Client: The target is a helix-turn-helix transcriptional regulator from Demequina: MPPRRTRPRDLGSDWPDRVVDDPAGEVARRIAVALRTATAGLSLRQVAEATGVNYTTVRDVLLGNTFGDSITISRLEIGLGVALWPADFTAAAARRRGVADDAEAP

The starting antibody Fv is: VH: QVQLVQSGAEVKKPGASVKVSCKAFGYIFTVGKIHWVRQAPGQGLEWVGWIFVKFGVTNYAQKFQGRVTMTRDTSISTAYMELSRLRSDDTAVYYCARGGFRFRAIEIWGQGTMVTVSS VL: DIQMTQSPSSVSASVGDRVTIACRASESVGTLLNWYQQRPGKAPQLLIYAASRLLSGVPSRFSGSGSGTDFTLTINSLQPEDFATYYCQQQKSAPVTFGGGTKLEIK

Predicted starting complex, target first:
């Protein structure tokens, strides 16, 4: 049987406060941080109501238990009226051939 | 085009209250937050708080806790900020603002509402 | 609460000069740092988000750098329309806080 998928939180430590060296893990971390900021003061059920994303999935994105698929991320962005995908980070990472050299780097 | 249009200037006596309105155009008003930011004459920008429009959930800067109330009326796409027990140091331009749709930063600002508190 | 300290509070400069404005956060904000330009009598306008990303339509003579606690806004080859007040602002956590502002005046 194939092994279970690595979770975003397992690619680093101190989720979500510590930068993750793996670019995919760092993307997930930046999404979680942006989501936490966007939803501060709301319950998971309120976020689910605003976005149409199951509250367990919202929690799992925040906790780094899942990467979130394109359906999930798009529904979160549309429902909350904010960008969550870190486009500038992925563009910069692509220019570096997938290497993130500095914590907190753009 | 997305814009926020605020109510007109107000002159108040100390101890009174003021309620500033902010009408939204060009987007679904219940999506996201409205921030309130003030600026005393010749001074910097000071965040007052936000309201998450869909649920009416608020977050106020500690300085304003107990004196500010942020509400909205979704039927007319309008947010409100009410500040009570006014003091002369509440004299400021009050802005409503929201985050941009492409970026998380506060990007879209109302034109500002001057509130003058004087004896 | 995260305190934002800007320096200098004002600067006099000539058209064509290079100007640098500093912003320091009392604790790390990562790259969640924005820069605003405010012309007299107008609402603030976003120039730079995420510490270094220029908003569309902002001239390339503006640049932002830094991460963590120390940030810089630089204007290369100052133009007449750049004489305004500049604010940094952190967006890591509530309360949202602004720097005290830097007034850029024509010499």
């Amino acid at each position: 049987m194939p092994p279970r998928r690595t979770r975003p939180r397992d690619l680093g430590s101190d989720w979500p406060d510590r930068v993750v060296d793996d670019p995919a893990g760092e993307v997930a971390r930046r999404i979680a941080v942006a989501l936490r900021t966007a939803t501060a003061g709301l319950s998971l059920r309120q976020v689910a109501e605003a976005t149409g994303v199951n509250y367990t999935t919202v929690r799992d994105v925040l906790l780094g238990n899942t990467f979130g698929d394109s359906i999930t991320i798009s529904r979160l962005e549309i429902g909350l009226g904010v960008a969550l995908w870190p486009a500038d980070f992925t563009a910069a990472a692509a220019r570096r051939r997938g290497v993130a050299d500095d914590a907190e780097a753009p | 085009q997305v814009q926020l249009v605020q109510s007109g200037a107000e002159v108040k006596k100390p101890g009174a209250s003021v309620k500033v309105s902010c009408k939204a155009f060009g987007y679904i008003f219940t999506v996201g937050k409205i921030h309130w930011v003030r600026q005393a004459p010749g001074q910097g920008l000071e965040w007052v708080g936000w309201i998450f429009v869909k649920f009416g959930v608020t977050n106020y800067a500690q300085k304003f806790q107990g004196r500010v109330t942020m509400t909205r009326d979704t039927s007319i796409s309008t947010a409100y900020m009410e500040l009570s027990r006014l003091r002369s140091d509440d004299t400021a331009v009050y802005y409503c603002a929201r985050g941009g749709f492409r970026f998380r930063a506060i990007e879209i600002w109302g034109q500002g509402t001057m509130v003058t508190v004087s004896s | 609460d995260i305190q934002m300290t800007q320096s200098p509070s004002s600067v006099s400069a000539s058209v064509g000069d290079r100007v640098t404005i500093a912003c320091r956060a009392s604790e790390s904000v990562g790259t969640l740092l924005n820069w605003y330009q405010q012309r007299p009598g107008k609402a603030p306008q976003l120039l730079i988000y995420a510490a270094s990303r220029l908003l569309s339509g902002v001239p390339s003579r503006f640049s932002g750098s830094g991460s963590g606690t120390d940030f810089t806004l630089t204007i290369n080859s100052l133009q007449p329309e750049d004489f305004a007040t500049y604010y940094c602002q952190q967006q890591k956590s509530a309360p949202v806080t602004f720097g005290g502002g830097t007034k850029l005046e024509i010499k």

Consultant: All the structures and binding outcomes here are computational predictions, and none has been measured.

Client: With each chain numbered sequentially, does heavy Val31→Ala make the association with the target less stable?

Consultant: Yes, it is predicted to be far less stable than with the starting design. Heavy Val31, in CDR-H1, only grazes target Ile78, Gly79, Leu80 and Gly81, yet the alanine mutant has no reliable placement on the target. The branched side chain may fill space or support the loop, though such light contacts hardly explain so large a loss.

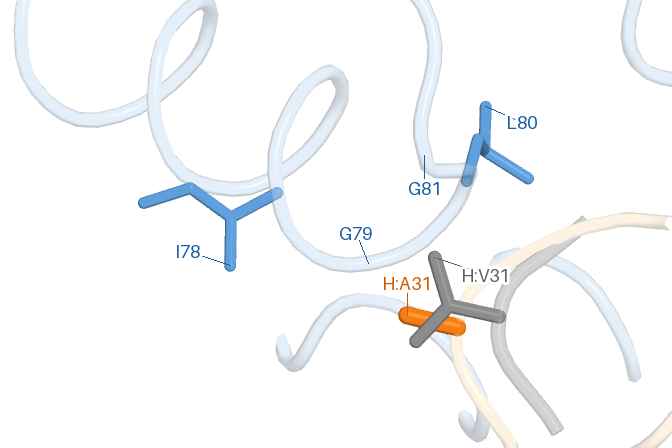
Heavy Val31→Ala beside target Ile78 to Gly81, with the old side chain gray, the new one orange and target residues blue. Throughout, dashed lines are the polar contacts of just the one model drawn; the text goes by what most predictions agree on, which may be fewer bonds.

Client: True or false: with heavy Arg102→Trp, the antibody no longer binds as well as the current lead.

Consultant: True, it is expected to bind less well, so the starting design stays. Heavy Arg102, in CDR-H3, just brushes target Ala83, and with tryptophan no convincing complex emerges. A bulky, rigid ring may be harder to accommodate than a flexible, charged chain.

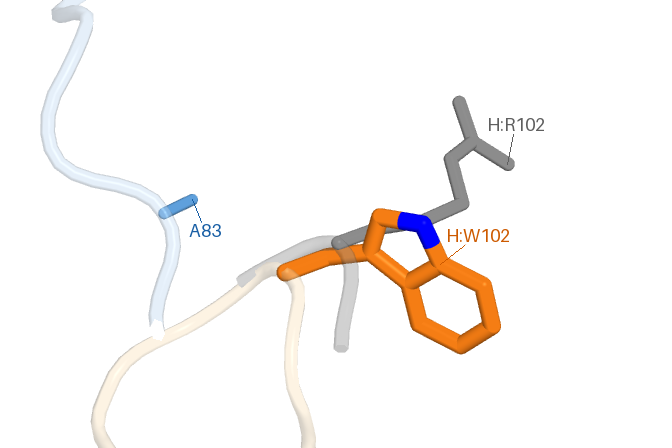
Heavy Arg102→Trp near target Ala83.

Client: If heavy Phe52→Ile were made, would you call the mutant a stronger or weaker binder?

Consultant: Far weaker, by prediction. Heavy Phe52, in CDR-H2, rests against target Leu42 and Leu80, whereas the mutant cannot be placed with confidence. Isoleucine is also hydrophobic, so the likely problem is shape: it lacks the ring's reach between those leucines.

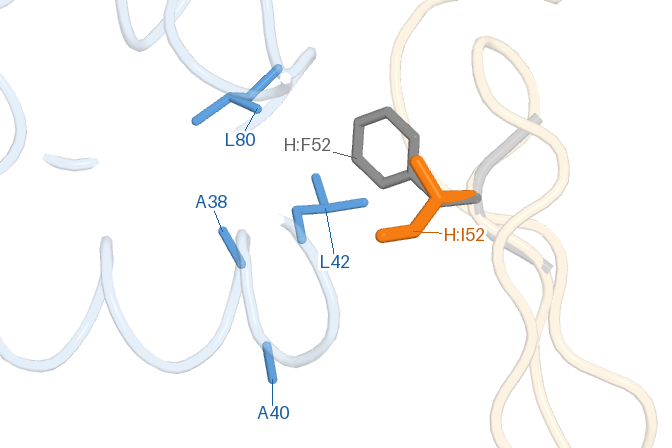
Heavy Phe52→Ile, laid onto the earlier design's pose, with target Ala38, Ala40, Leu42 and Leu80.

Client: Does heavy Phe101→Leu make the association less stable?

Consultant: Yes, the modelled association is less stable. Heavy Phe101, in CDR-H3, skims target Gly81 and Ala83, while leucine makes no consistent contact. The smaller side chain probably falls short of a surface the ring only just reaches.

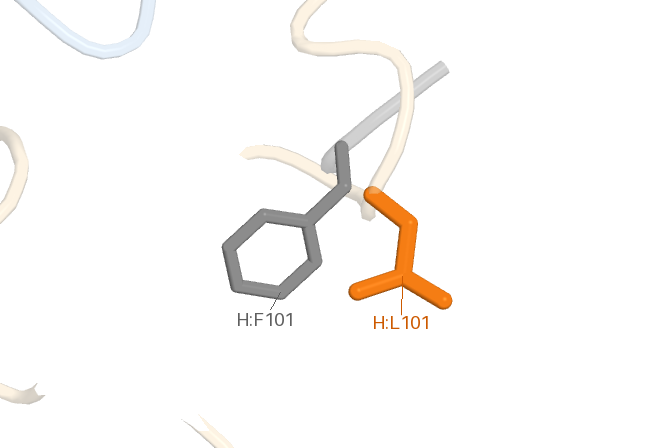
Heavy Phe101→Leu, with the old binder laid onto the new pose and no target residue close enough to draw.

Client: True or false: heavy Arg102→Lys leaves the antibody binding less well than the current lead.

Consultant: False; it is predicted to bind about as well, and the edit is not kept. Lysine brushes target Ala83 as arginine does. Set beside the tryptophan mutant, this suggests that flexibility or positive charge suits the position, with no special need for arginine.

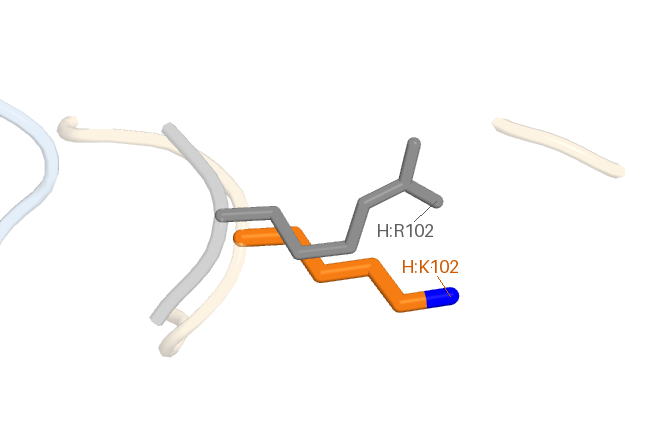
Heavy Arg102→Lys, with no target residue near enough to show.

Client: Would heavy Phe55→Leu give a stronger or weaker binder?

Consultant: Stronger, by prediction, and this mutant becomes the current lead. Leucine at this CDR-H2 position lies against target Gln46, Glu49 and Ala50, as phenylalanine does, but the antibody shifts on the target. Heavy Val31 now presses against target Gly81, and heavy Trp50 against target Gly41 and Leu42, while heavy Lys54 loses its contact with target Glu49. A smaller hydrophobic side chain against this helix plausibly lets the neighboring residues settle more snugly.

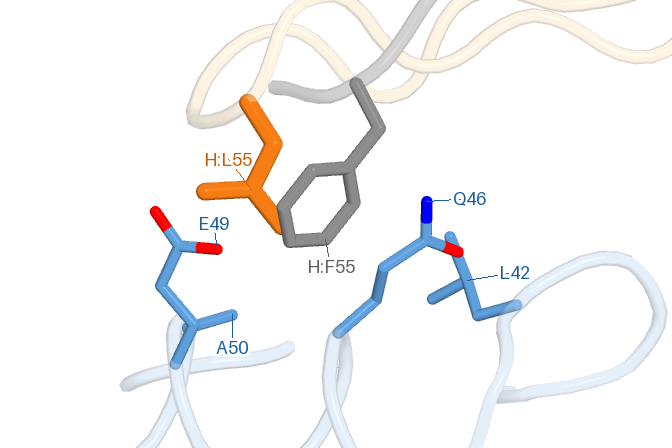
Heavy Phe55→Leu with target Leu42, Gln46, Glu49 and Ala50.

Client: With heavy Leu55 in place, does heavy Phe52→Ile make the association less stable?

Consultant: Yes, the computed association is much less stable. In the current lead, heavy Phe52 nestles among target Leu42, Ala50 and Leu80. Isoleucine again yields no dependable binding arrangement, so the ring appears just as necessary after the shift.

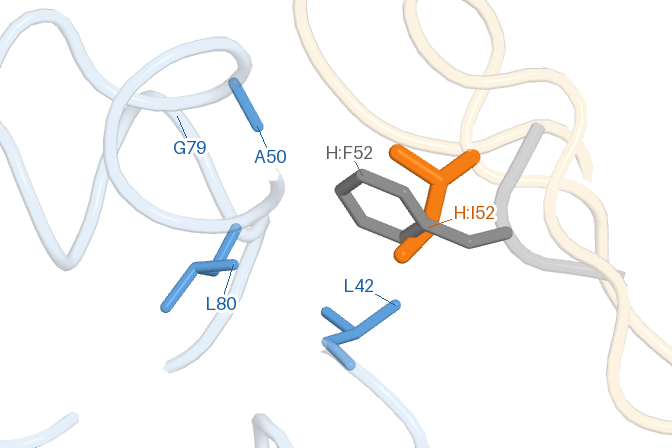
Heavy Phe52→Ile with target Leu42, Ala50, Gly79 and Leu80.

Client: True or false: with heavy Phe52→Met, the antibody no longer matches the current lead.

Consultant: True, it is predicted to bind far less well. The ring's fit against target Leu42, Ala50 and Leu80 gives way to a complex too uncertain to interpret. Methionine is longer and more flexible than isoleucine, so length alone seems insufficient. This hydrophobic patch probably needs a broad, flat side chain.

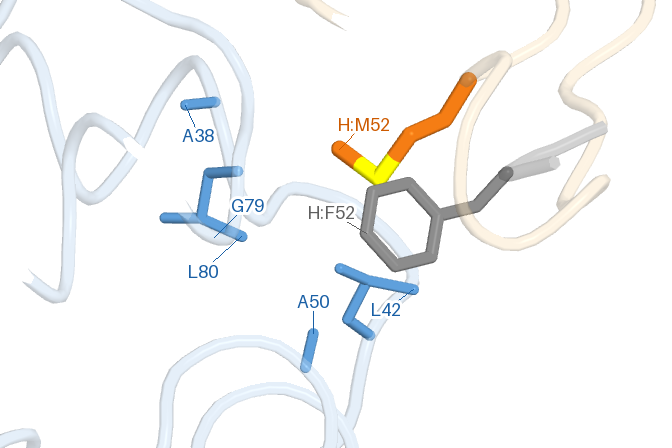
Heavy Phe52→Met with target Ala38, Leu42, Ala50, Gly79 and Leu80.

Client: Would you call the heavy Lys33→Arg mutant stronger or weaker?

Consultant: Neither; its predicted binding is comparable, and lysine stays. Heavy Lys33, in CDR-H1, hydrogen-bonds to the backbone of target Ala38. Arginine keeps that bond and also reaches the backbone of target Ala40, but a salt bridge that heavy Arg102 makes with target Asp88 in the current lead disappears. Both side chains are good donors for backbone carbonyls, and the gain and loss may cancel.

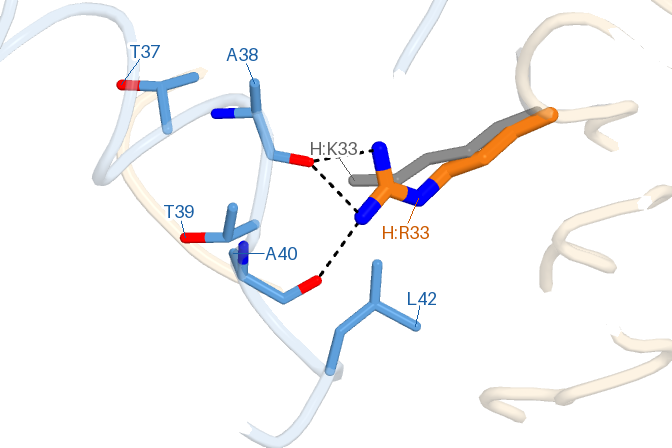
Heavy Lys33→Arg with target Thr37 to Ala40 and Leu42.

Client: Does light Arg53→His make the association less stable?

Consultant: No, modelled stability is about the same, and the current lead stands. Light Arg53, in CDR-L2, leans on target Asp88 and forms a salt bridge with it. Histidine, shorter and mostly uncharged, has no lasting contact. The bridge seems to add little, as is common when water competes for the charges.

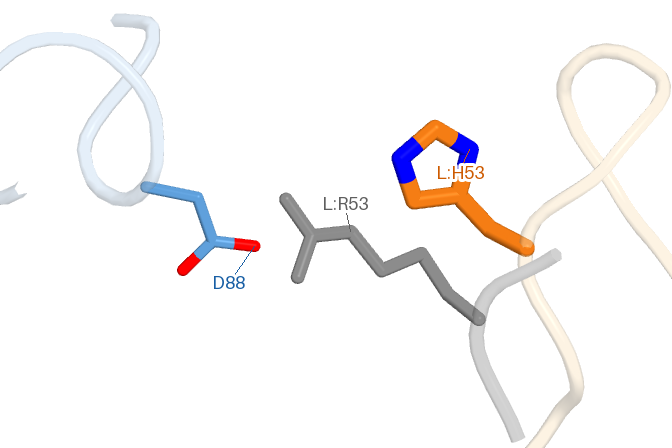
Light Arg53→His near target Asp88.

Client: True or false: heavy Phe101→Leu, now alongside heavy Leu55, binds less well than the current lead.

Consultant: True, and the predicted loss is large. Here heavy Phe101 spreads across target Glu77, Gly81, Val82 and Ala83, and its backbone hydrogen-bonds to that of target Ala83. Leucine keeps the backbone bond but otherwise meets only target Gly81. Heavy Trp50 also loses target Leu42, and heavy Arg102 its bridge to target Asp88. The ring is more engaged than in the starting design, which may be why replacing it now costs more.

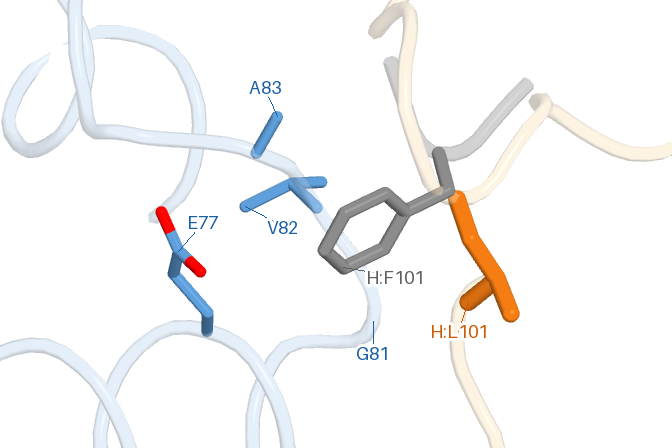
Heavy Phe101→Leu with target Glu77, Gly81, Val82 and Ala83.

Client: If heavy Arg104→Asn were made, would the binder be stronger or weaker?

Consultant: Neither; expected binding is much as before, and arginine is retained. Heavy Arg104, in CDR-H3, lies along target Ala34 and Val82 and hydrogen-bonds to the backbone of target Ala83. The shorter asparagine keeps only the contact with target Val82, which suggests that arginine's extra reach contributes little overall.

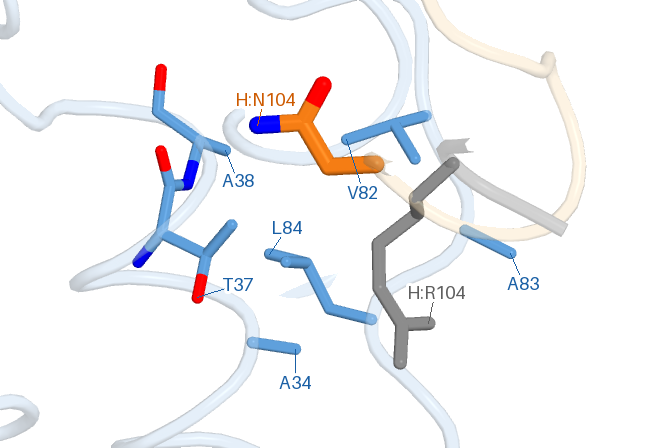
Heavy Arg104→Asn with target Ala34, Thr37, Ala38 and Val82 to Leu84.

Client: Does light Arg53→Lys destabilize the association?

Consultant: No, predicted stability is about level, so the edit is not carried forward. Lysine preserves the salt bridge to target Asp88 without arginine's close packing, and heavy Arg102 loses its own bridge to that residue. Like the histidine mutant, this points to a minor role for charge pairing there.

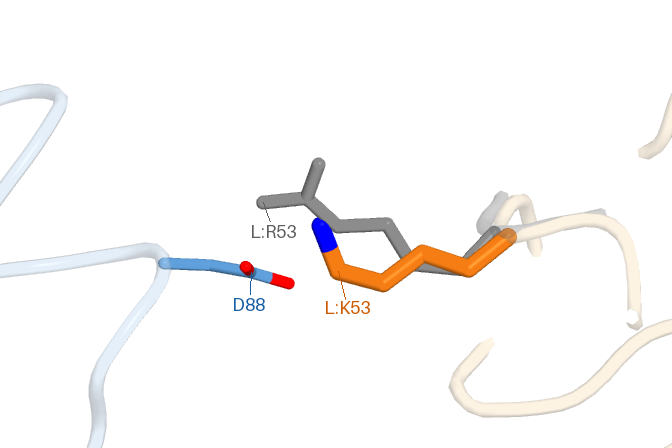
Light Arg53→Lys near target Asp88.

Client: True or false: with heavy Phe103→Thr, the antibody no longer binds as well as the current lead.

Consultant: False; it is predicted to bind better, and this mutant becomes the current lead. Neither phenylalanine nor threonine at this CDR-H3 position touches the target consistently, so the contacts do not explain the gain. A small polar residue might favor a useful loop shape, but that is conjecture.

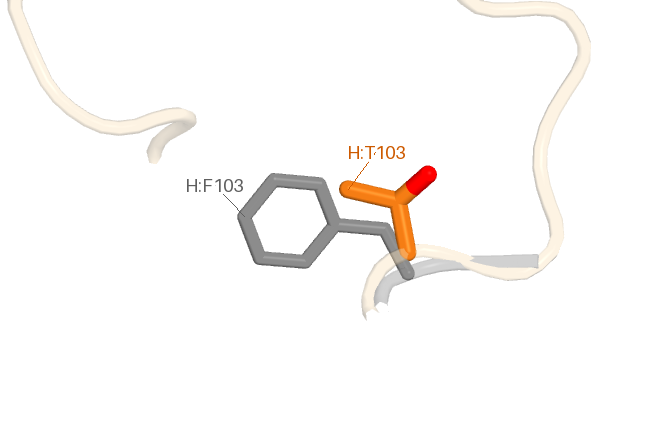
Heavy Phe103→Thr, with no target residue close enough to draw.

Client: Would heavy Val31→Leu make a stronger or weaker binder?

Consultant: Neither; computed binding is comparable, and valine stays. Both side chains sit against target Gly81. Given the alanine result in the starting design, the position seems to need some hydrophobic bulk, with no benefit from going beyond valine to leucine.

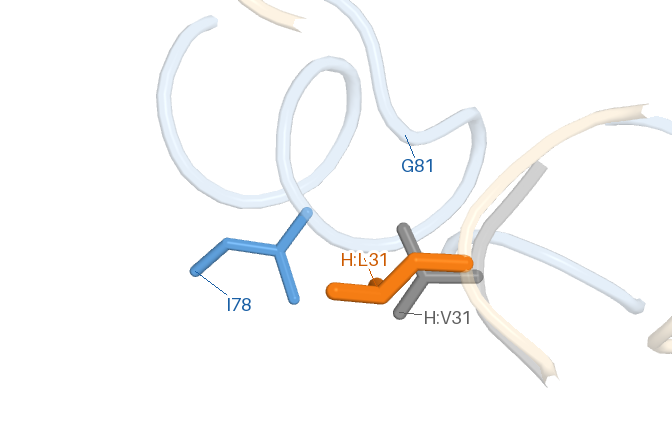
Heavy Val31→Leu with target Ile78 and Gly81.

Client: Which design ranks highest overall?

Consultant: The one carrying heavy Phe55→Leu + heavy Phe103→Thr. It is predicted to bind far better than the start, and its interface is modelled with confidence. Its sequence is: VH: QVQLVQSGAEVKKPGASVKVSCKAFGYIFTVGKIHWVRQAPGQGLEWVGWIFVKLGVTNYAQKFQGRVTMTRDTSISTAYMELSRLRSDDTAVYYCARGGFRTRAIEIWGQGTMVTVSS VL: DIQMTQSPSSVSASVGDRVTIACRASESVGTLLNWYQQRPGKAPQLLIYAASRLLSGVPSRFSGSGSGTDFTLTINSLQPEDFATYYCQQQKSAPVTFGGGTKLEIK

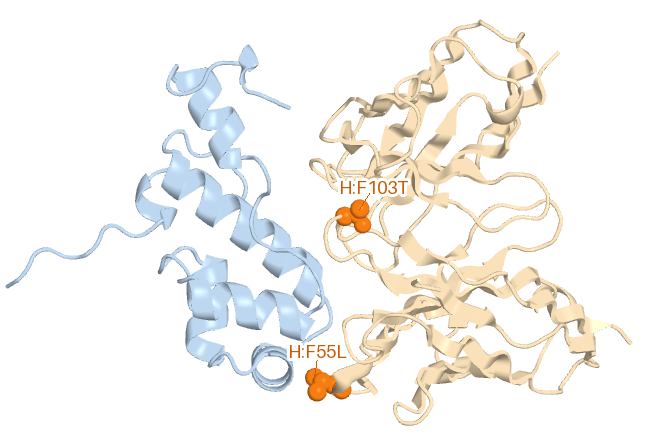
The whole final complex, with the target pale blue, the binder pale orange and the side chains from heavy Phe55→Leu + heavy Phe103→Thr as orange spheres.

Client: What does this target want from a binder?

Consultant: The predictions favor a largely hydrophobic heavy-chain interface built around aromatic rings: heavy Phe52 among target Leu42, Ala50 and Leu80, and heavy Phe101 across target Glu77 and Gly81 to Ala83. They prefer leucine to phenylalanine at heavy 55, against the helix bearing target Gln46, and threonine to phenylalanine at heavy 103. Heavy 31 suits valine or leucine beside target Gly81, and heavy 33 suits lysine or arginine bonding to the target backbone. Heavy Trp50, Lys54 and Val57 also contact the target, though no mutant tests them.

There is latitude at light 53 and heavy 104, lysine can serve at heavy 102, and salt bridges to target Asp88 look dispensable. The predictions argue against alanine at heavy 31, tryptophan at heavy 102, and trading the ring at heavy 52 or 101 for a nonaromatic hydrophobic side chain.